Mutating a minibinder against phosphopantetheine adenylyltransferase

The target is phosphopantetheine adenylyltransferase from Mollicutes.

Target sequence: MKIAIYPGSFDPFHQGHLNVVRKASLLFDRLYIVVSRNINKTTSFKLDSRVRLITEVTKDIKNVEVIRNDDKLTTDIAKLVDAKYIIRGLRNKNDFDYELAYYDGFKSLDPNIEVIYFISSSQTRALSSSTIKEIEFFKKD

Starting binder sequence: MRYTFSNAEDALRALRELLPRMGDEPLEVTVITTDPDDPDRVADFARRNGYSLVILYGRERHVVKIFKGRRRQ

Structure prediction before any mutation:
Amino acid sequence: MKIAIYPGSFDPFHQGHLNVVRKASLLFDRLYIVVSRNINKTTSFKLDSRVRLITEVTKDIKNVEVIRNDDKLTTDIAKLVDAKYIIRGLRNKNDFDYELAYYDGFKSLDPNIEVIYFISSSQTRALSSSTIKEIEFFKKD
Amino acid sequence: MRYTFSNAEDALRALRELLPRMGDEPLEVTVITTDPDDPDRVADFARRNGYSLVILYGRERHVVKIFKGRRRQ
Repeated sequence: MKIAIYPGSFDPFHQGHLNVVRKASLLFDRLYIVVSRNINKTTSFKLDSRVRLITEVTKDIKNVEVIRNDDKLTTDIAKLVDAKYIIRGLRNKNDFDYELAYYDGFKSLDPNIEVIYFISSSQTRALSSSTIKEIEFFKKD
Repeated sequence: MRYTFSNAEDALRALRELLPRMGDEPLEVTVITTDPDDPDRVADFARRNGYSLVILYGRERHVVKIFKGRRRQ
């Protein structure tokens, strides 16, 4: 059974995150979206409100469930649900250095965990005027 | 020590009886429930007592875990 977690603060959860969830849900038997409190930023949305939104927008994806995580390490959550995979999104080059530090941290805590990156923002970066036709195409699927 | 309950009421009743007698022993309590209000009941208890909280919001049931270890003072 292939189990993955998708951790983040998701403040707020947006279409780019949902695109990653949809892609990852096709590759794994179970995907947990782990909604974490981020100690490094001042967030305006309560953790409960973020969980409710994410649950509502992902309810049609049958192998996706949501975890509220107040203060556990991401690798501890992975162990709790027997996940061997961490899913991350990569939006731009500024994310790359940040994600390398996260990758190093995850591997130092659990060398057997795999981190899978999706380039999440090519469609969301193009959500301006040129994306309307693409959205109409995907609505027909 | 690890305990599992099927609802918040039973879990919280057991916790109120056990905690005064346990001192600083580590504790993990799991509530596996179909009641949509149980996660909030357990979360309120955890917040009031400074316990760690993880909630899995499952499609058919919820799994709520609280952890007592060394308390933040």

All structures, and all verdicts on whether a mutation helps, harms or spares binding, are computed rather than measured.

1. Problem: What happens when the binder's Leu53, on strand 3, changes to Phe? Solution: This is predicted to impair binding severely. Leu53 rests against target Asp70 and shares a backbone hydrogen bond with it, while the mutant cannot be placed reliably. The larger ring may fit poorly in this sequence context, and the starting design remains the incumbent.

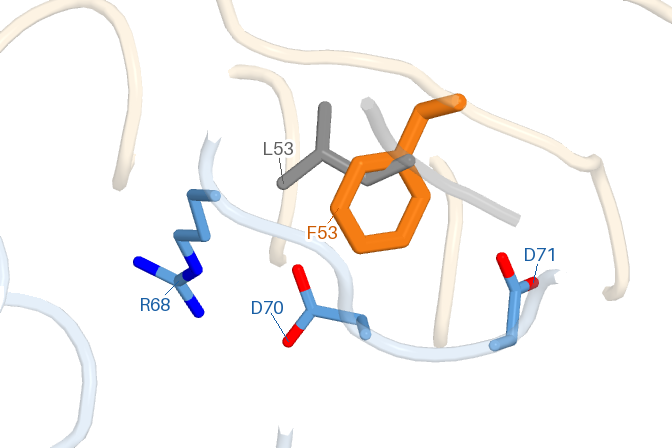
Leu53 to Phe near target Arg68, Asp70 and Asp71, with the old side chain gray, the new one orange and target residues blue. The close-ups each come from a single predicted structure, whose polar contacts are dashed; the text counts only contacts that most of the models share.

2. Problem: How does Leu53 to Phe fare alongside Ala14 to Gly in helix 1? Solution: The pair is expected to reduce affinity sharply. Binder Ala14 has no lasting contact with the target, and again no dependable complex emerges. Glycine can loosen a helix, but Phe53 alone already suffices for a loss.

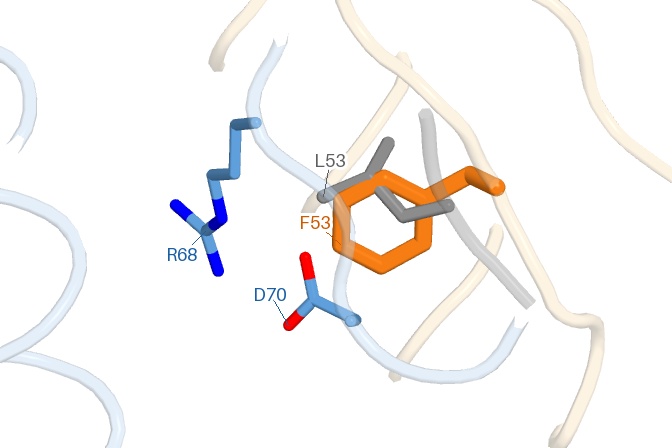
Leu53 to Phe beside target Arg68 and Asp70.

3. Problem: What does Val54 to Arg do on strand 3? Solution: Predicted binding is greatly impaired. Valine nestles against target Lys72 and Ile77, whereas the mutant has no clear docking position. Arginine probably brings too much bulk and an unwelcome positive charge near the lysine.

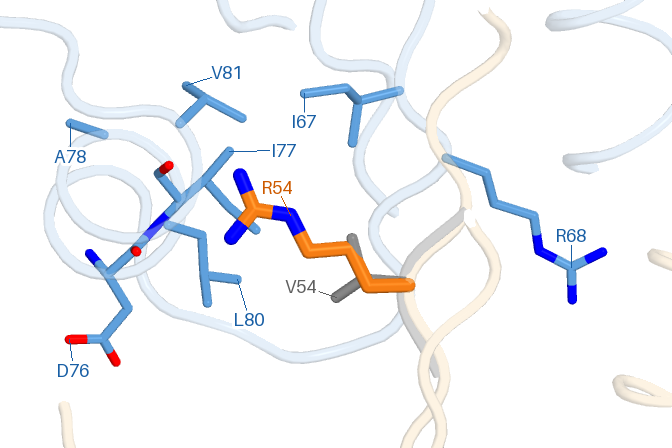
Val54 to Arg, overlaid on the incumbent's pose, near target Asp76, Ile77 and Leu80.

4. Problem: Farther along that strand, what follows from Tyr57 to Glu? Solution: A large reduction in affinity is expected. Tyr57 touches target Val51 and pairs its backbone with target Val66, but the mutant's placement is uncertain. Glutamate could keep the backbone bond, so trading an aromatic surface for a charge is the likelier cause.

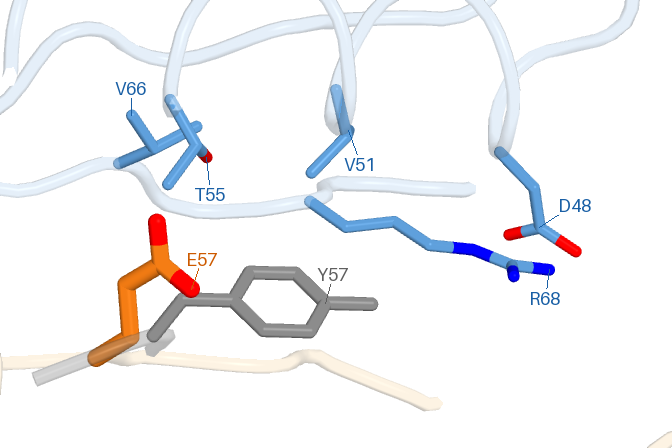
Tyr57 to Glu, overlaid on the incumbent's pose, near target Asp48, Val51 and Val66.

5. Problem: How does Ser52 to Arg, also on strand 3, compare with the incumbent? Solution: It is predicted to impair binding heavily. Serine hydrogen-bonds to target Asp71. Although arginine could in principle pair with that acid, no convincing complex forms, perhaps because its long, positive side chain approaches target Lys72.

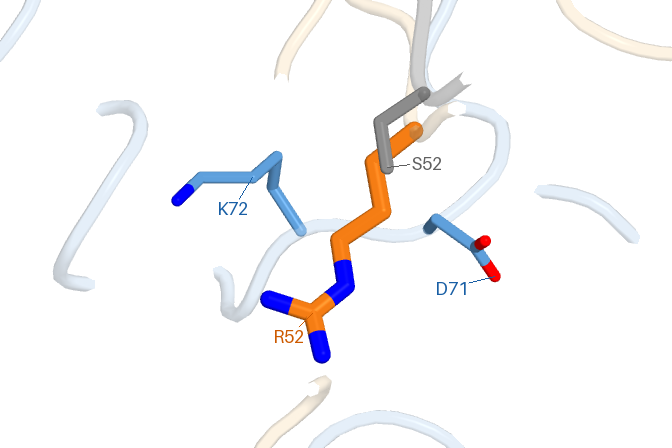
Ser52 to Arg beside target Asp71 and Lys72.

6. Problem: What is the effect of Lys65 to Gln on strand 4? Solution: It is expected to enhance affinity, and this mutant becomes the incumbent. Both side chains lie against target Leu80, so the benefit plausibly comes from removing a positive charge near target Lys72. Elsewhere, binder Glu28 gains a salt bridge to that lysine, and binder Arg47 gains one to target Asp48, though it also nears the like-charged target Arg68. Binder Asp40 no longer sits close to target Asp48, and binder Leu53 stops resting against target Asp70 while keeping its backbone pairing.

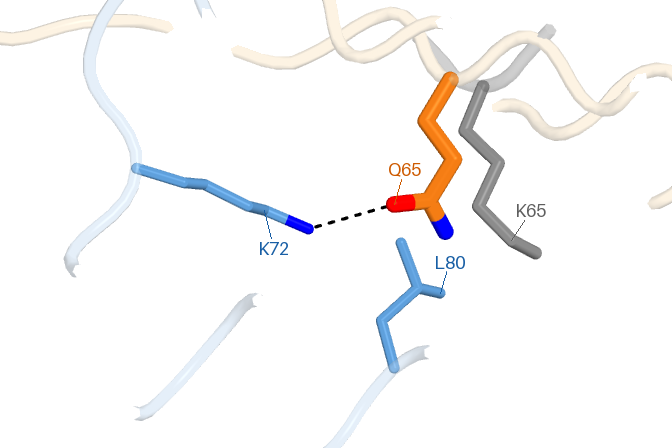
Lys65 to Gln with target Lys72 and Leu80.

7. Problem: With Gln65 in place, what does Glu28 to Arg do on strand 2? Solution: Expected affinity is sharply reduced. The glutamate's salt bridge to target Lys72 is forfeited, and the mutant finds no settled position. Reversing the charge presumably turns attraction into repulsion.

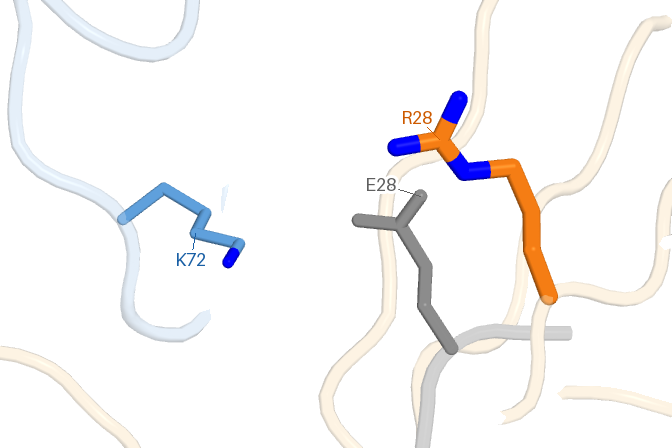
Glu28 to Arg near target Lys72.

8. Problem: What comes of combining Arg47 to Lys in helix 2 with Leu53 to Tyr? Solution: Together they are predicted to impair binding severely. In the incumbent, Arg47 bridges to target Asp48 and the Leu53 backbone bonds to target Asp70. The mutant yields no trustworthy arrangement, and either lysine's shorter reach or tyrosine's bulk could be responsible.

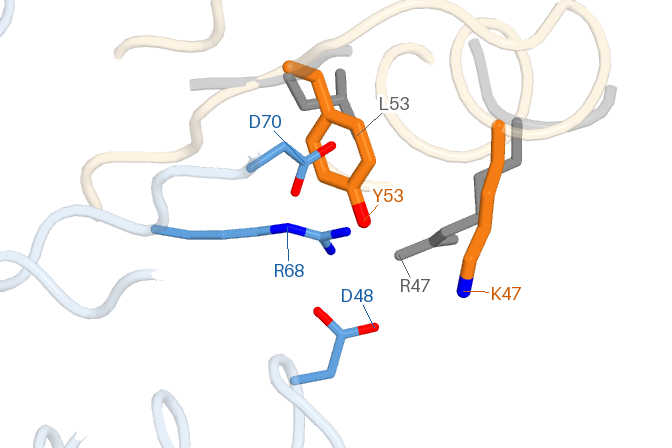
Leu53 to Tyr and Arg47 to Lys, overlaid on the incumbent's pose, near target Asp48, Arg68 and Asp70.

9. Problem: What comes of combining Leu53 to Phe with Gln65 to Glu? Solution: The pair is predicted to improve binding greatly, and both mutations pass into the new incumbent. Phe53 keeps the backbone bond to target Asp70 and lies against both that residue and target Arg68. Glu65 exchanges contact with target Leu80 for a salt bridge to target Lys72, which binder Glu28 gives up. On the binder's helix 2, Asp37 now bridges to target Arg52, and Asp40 and Asp44 to target Arg68, while binder Arg47 leaves its earlier neighbours. This mutant differs from mutant 1 only in having Glu rather than Lys at position 65, which suggests that charge there is decisive when Phe53 is present. Whether the ring itself helps is unresolved.

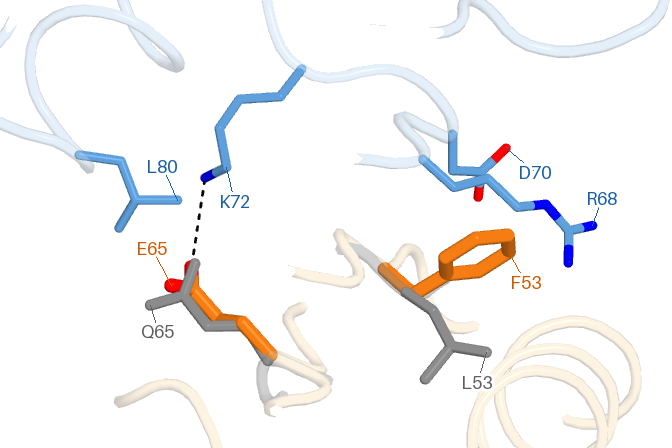
Leu53 to Phe and Gln65 to Glu among target Arg68, Asp70, Lys72 and Leu80.

10. Problem: How does the binder respond to Ser52 to His plus Tyr57 to Phe? Solution: Its affinity is expected to be much reduced. Ser52 hydrogen-bonds to target Asp71, and Tyr57 now lies against target Val51, Val66, Ile67 and Arg68. With no reliable model of the mutant complex, the bulkier histidine and the missing tyrosine hydroxyl both remain possible causes.

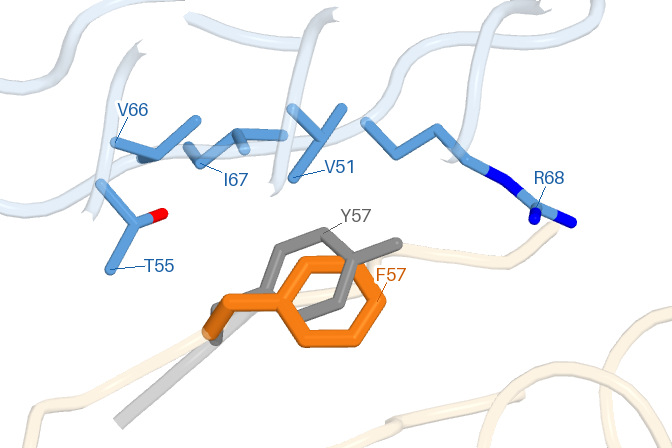
Tyr57 to Phe among target Val51, Val66, Ile67 and Arg68.

11. Problem: What results from Asp40 to Phe in helix 2 together with Phe53 to Leu? Solution: A severe impairment of binding is predicted. Asp40 touches target Leu47 and bridges to target Arg68, which binder Phe53 also contacts. The mutant cannot be docked with confidence, possibly because it holds that arginine less well, but the mutations' effects cannot be separated.

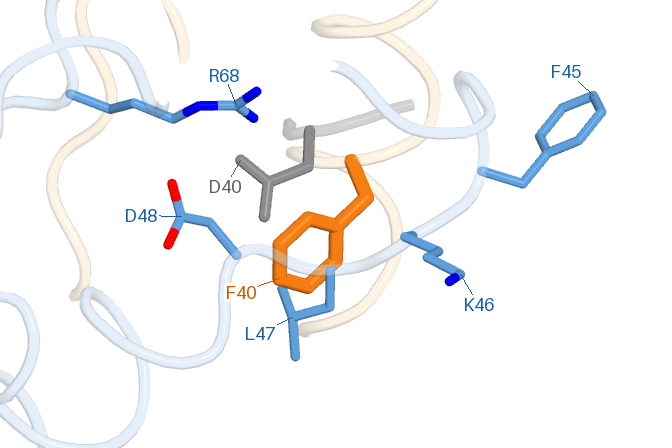
Asp40 to Phe, overlaid on the incumbent's pose, near target Leu47, Asp48 and Arg68.

12. Problem: What does Glu28 to Arg do in the present incumbent? Solution: Predicted binding is essentially unchanged, and the mutation is not kept. Neither side chain engages the target steadily. The contrast with mutant 7 suggests that binder Glu28 becomes dispensable once Glu65 takes over the pairing with target Lys72.

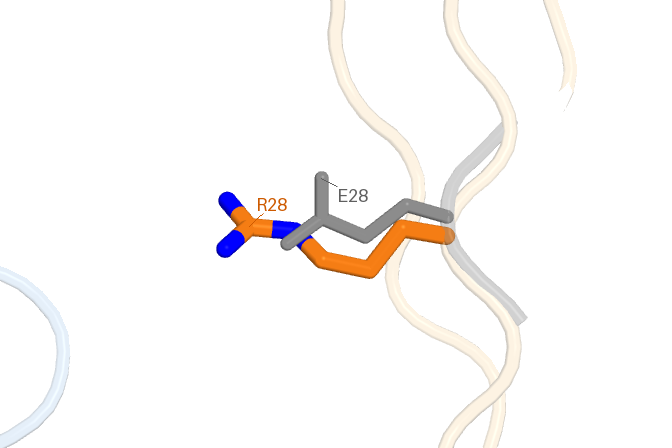
Glu28 to Arg, with no target residue close enough to draw.

13. Problem: How do Asp40 to Leu and Tyr57 to Pro fare together? Solution: They are expected to reduce affinity drastically, and no credible complex appears. Leucine cannot replace the salt bridge to target Arg68. Proline lacks both an aromatic ring and a backbone amide hydrogen, so it may also disrupt strand pairing at target Val66.

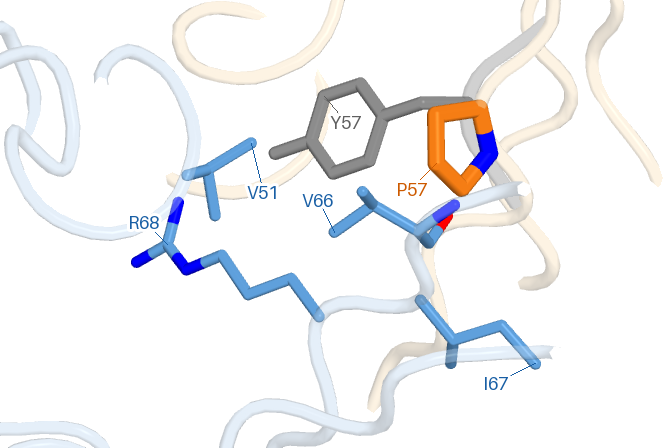
Tyr57 to Pro, overlaid on the incumbent's pose, near target Val51, Val66, Ile67 and Arg68.

14. Problem: What follows from Phe53 to Ala with Glu65 to Lys? Solution: Binding is predicted to be badly impaired, and the binder's position becomes uncertain. Alanine removes the ring that meets target Arg68 and Asp70, while lysine replaces the partner of target Lys72 with a like charge. Repulsion would agree with mutant 1, although the lost ring may contribute.

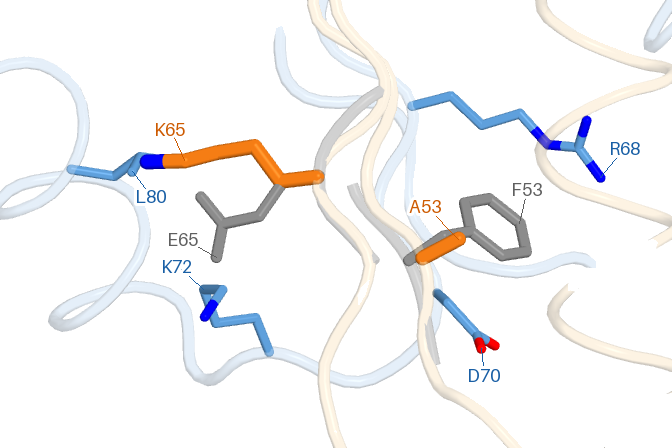
Phe53 to Ala and Glu65 to Lys, overlaid on the incumbent's pose, near target Arg68, Asp70, Lys72 and Leu80.

15. Problem: What is the effect of Asp40 to Glu with Leu56 to Phe on strand 3? Solution: The combination is expected to reduce affinity greatly. Glu40 still bridges to target Arg68, but loses contact with target Leu47 and approaches the negative target Asp48. Phe56 keeps leucine's contact with target Ile67 and adds target Val81. Meanwhile, binder Asp44 loses its bridge to target Arg68, and binder Tyr57 parts from target Ile67. One or both larger side chains may nudge the interface out of alignment.

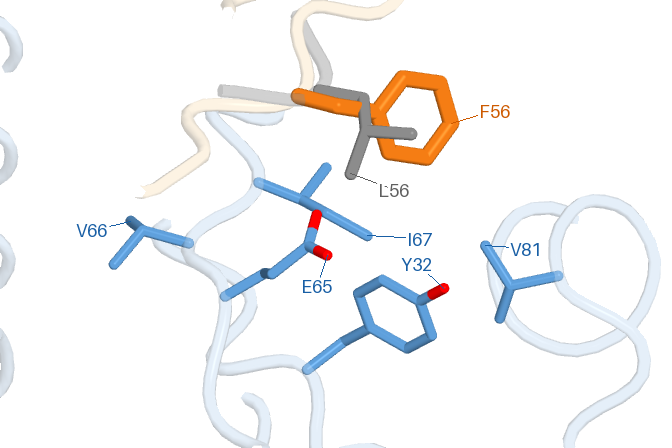
Leu56 to Phe near target Tyr32, Ile67 and Val81.

16. Problem: What does Met1 to Gly do on strand 1? Solution: It is predicted to impair binding strongly. Neither residue has a stable target contact, so direct interactions do not explain this. Elsewhere, binder Asp37 and Asp44 lose their salt bridges, binder Tyr57 leaves target Ile67, and binder Arg47 nears target Arg68. New hydrogen bonds from binder Arg59 to the backbone of target Ile61 and Lys62 apparently do not compensate.

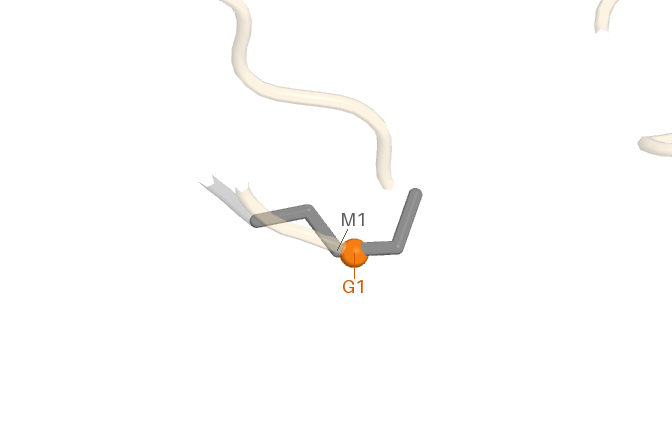
Met1 to Gly, with the old binder overlaid on the new pose and no target residue near enough to draw.

17. Problem: How does Arg70 to Lys, in a binder loop, compare? Solution: Expected affinity stays about level, and the incumbent is retained. Arginine leans on target Leu73 and bridges to target Asp76, whereas lysine only grazes target Asp71. The arginine's contacts therefore seem to add little, perhaps because this end of the chain is mobile.

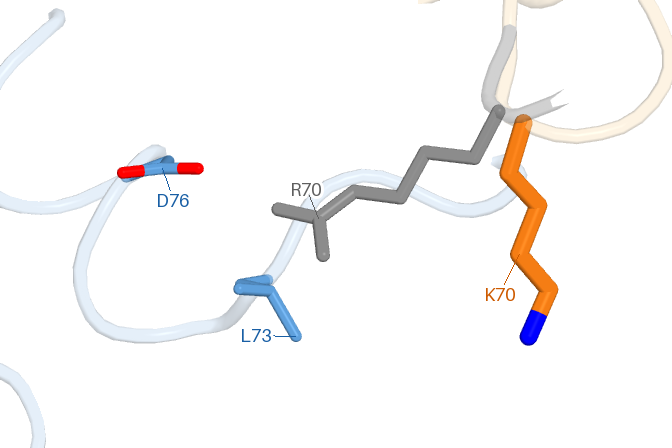
Arg70 to Lys near target Leu73 and Asp76.

18. Problem: What results from Tyr57 to Lys? Solution: A steep reduction in affinity is expected. The ring's contacts with target Val51, Val66, Ile67 and Arg68 give way to an ill-defined complex. As with glutamate, a flexible, charged side chain seems a poor substitute on this largely nonpolar patch.

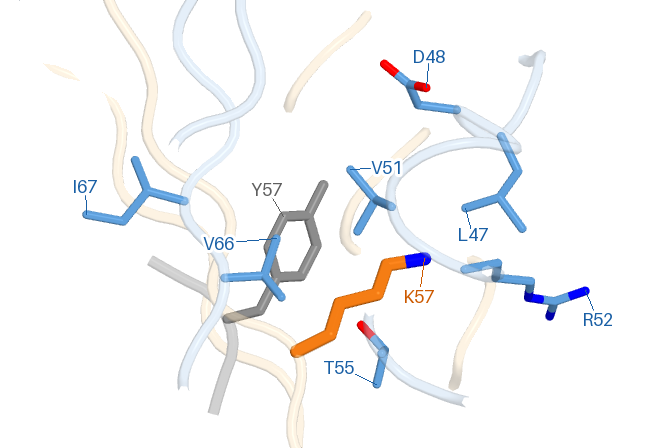
Tyr57 to Lys, overlaid on the incumbent's pose, near target Val51, Arg52, Val66 and Ile67.

The best design overall is mutant 9, which differs from the start by Leu53 to Phe and Lys65 to Glu and is predicted to bind far better.

Final binder sequence: MRYTFSNAEDALRALRELLPRMGDEPLEVTVITTDPDDPDRVADFARRNGYSFVILYGRERHVVEIFKGRRRQ

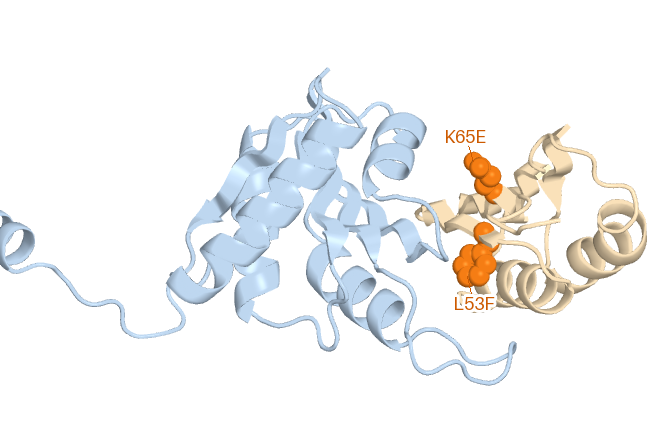
The whole final complex, with the target pale blue, the binder pale orange and the side chains that differ from the start as orange spheres.

The predictions favor a binder whose strand 3 pairs with the target backbone, joining binder positions 53, 55 and 57 to target Asp70, Arg68 and Val66. Along this binder strand they favor a small polar Ser52, a compact nonpolar Val54 and an aromatic Tyr57. Phe53 suits the interface alongside Glu65, but not alongside Lys65.

Around the strand, they favor acidic side chains facing the target's basic ones: binder Glu65 for target Lys72, binder Asp37 for target Arg52, and binder Asp40 and Asp44 for target Arg68. With these in place, binder position 28 tolerates Arg and position 70 tolerates Lys.

They disfavor positive charge at binder positions 52, 54 and 65, and either charge at 57. Every mutant that replaces binder Asp40 also fares poorly, though each carries another mutation. The loss with Met1 to Gly cautions against assuming that a residue without target contacts is free to change.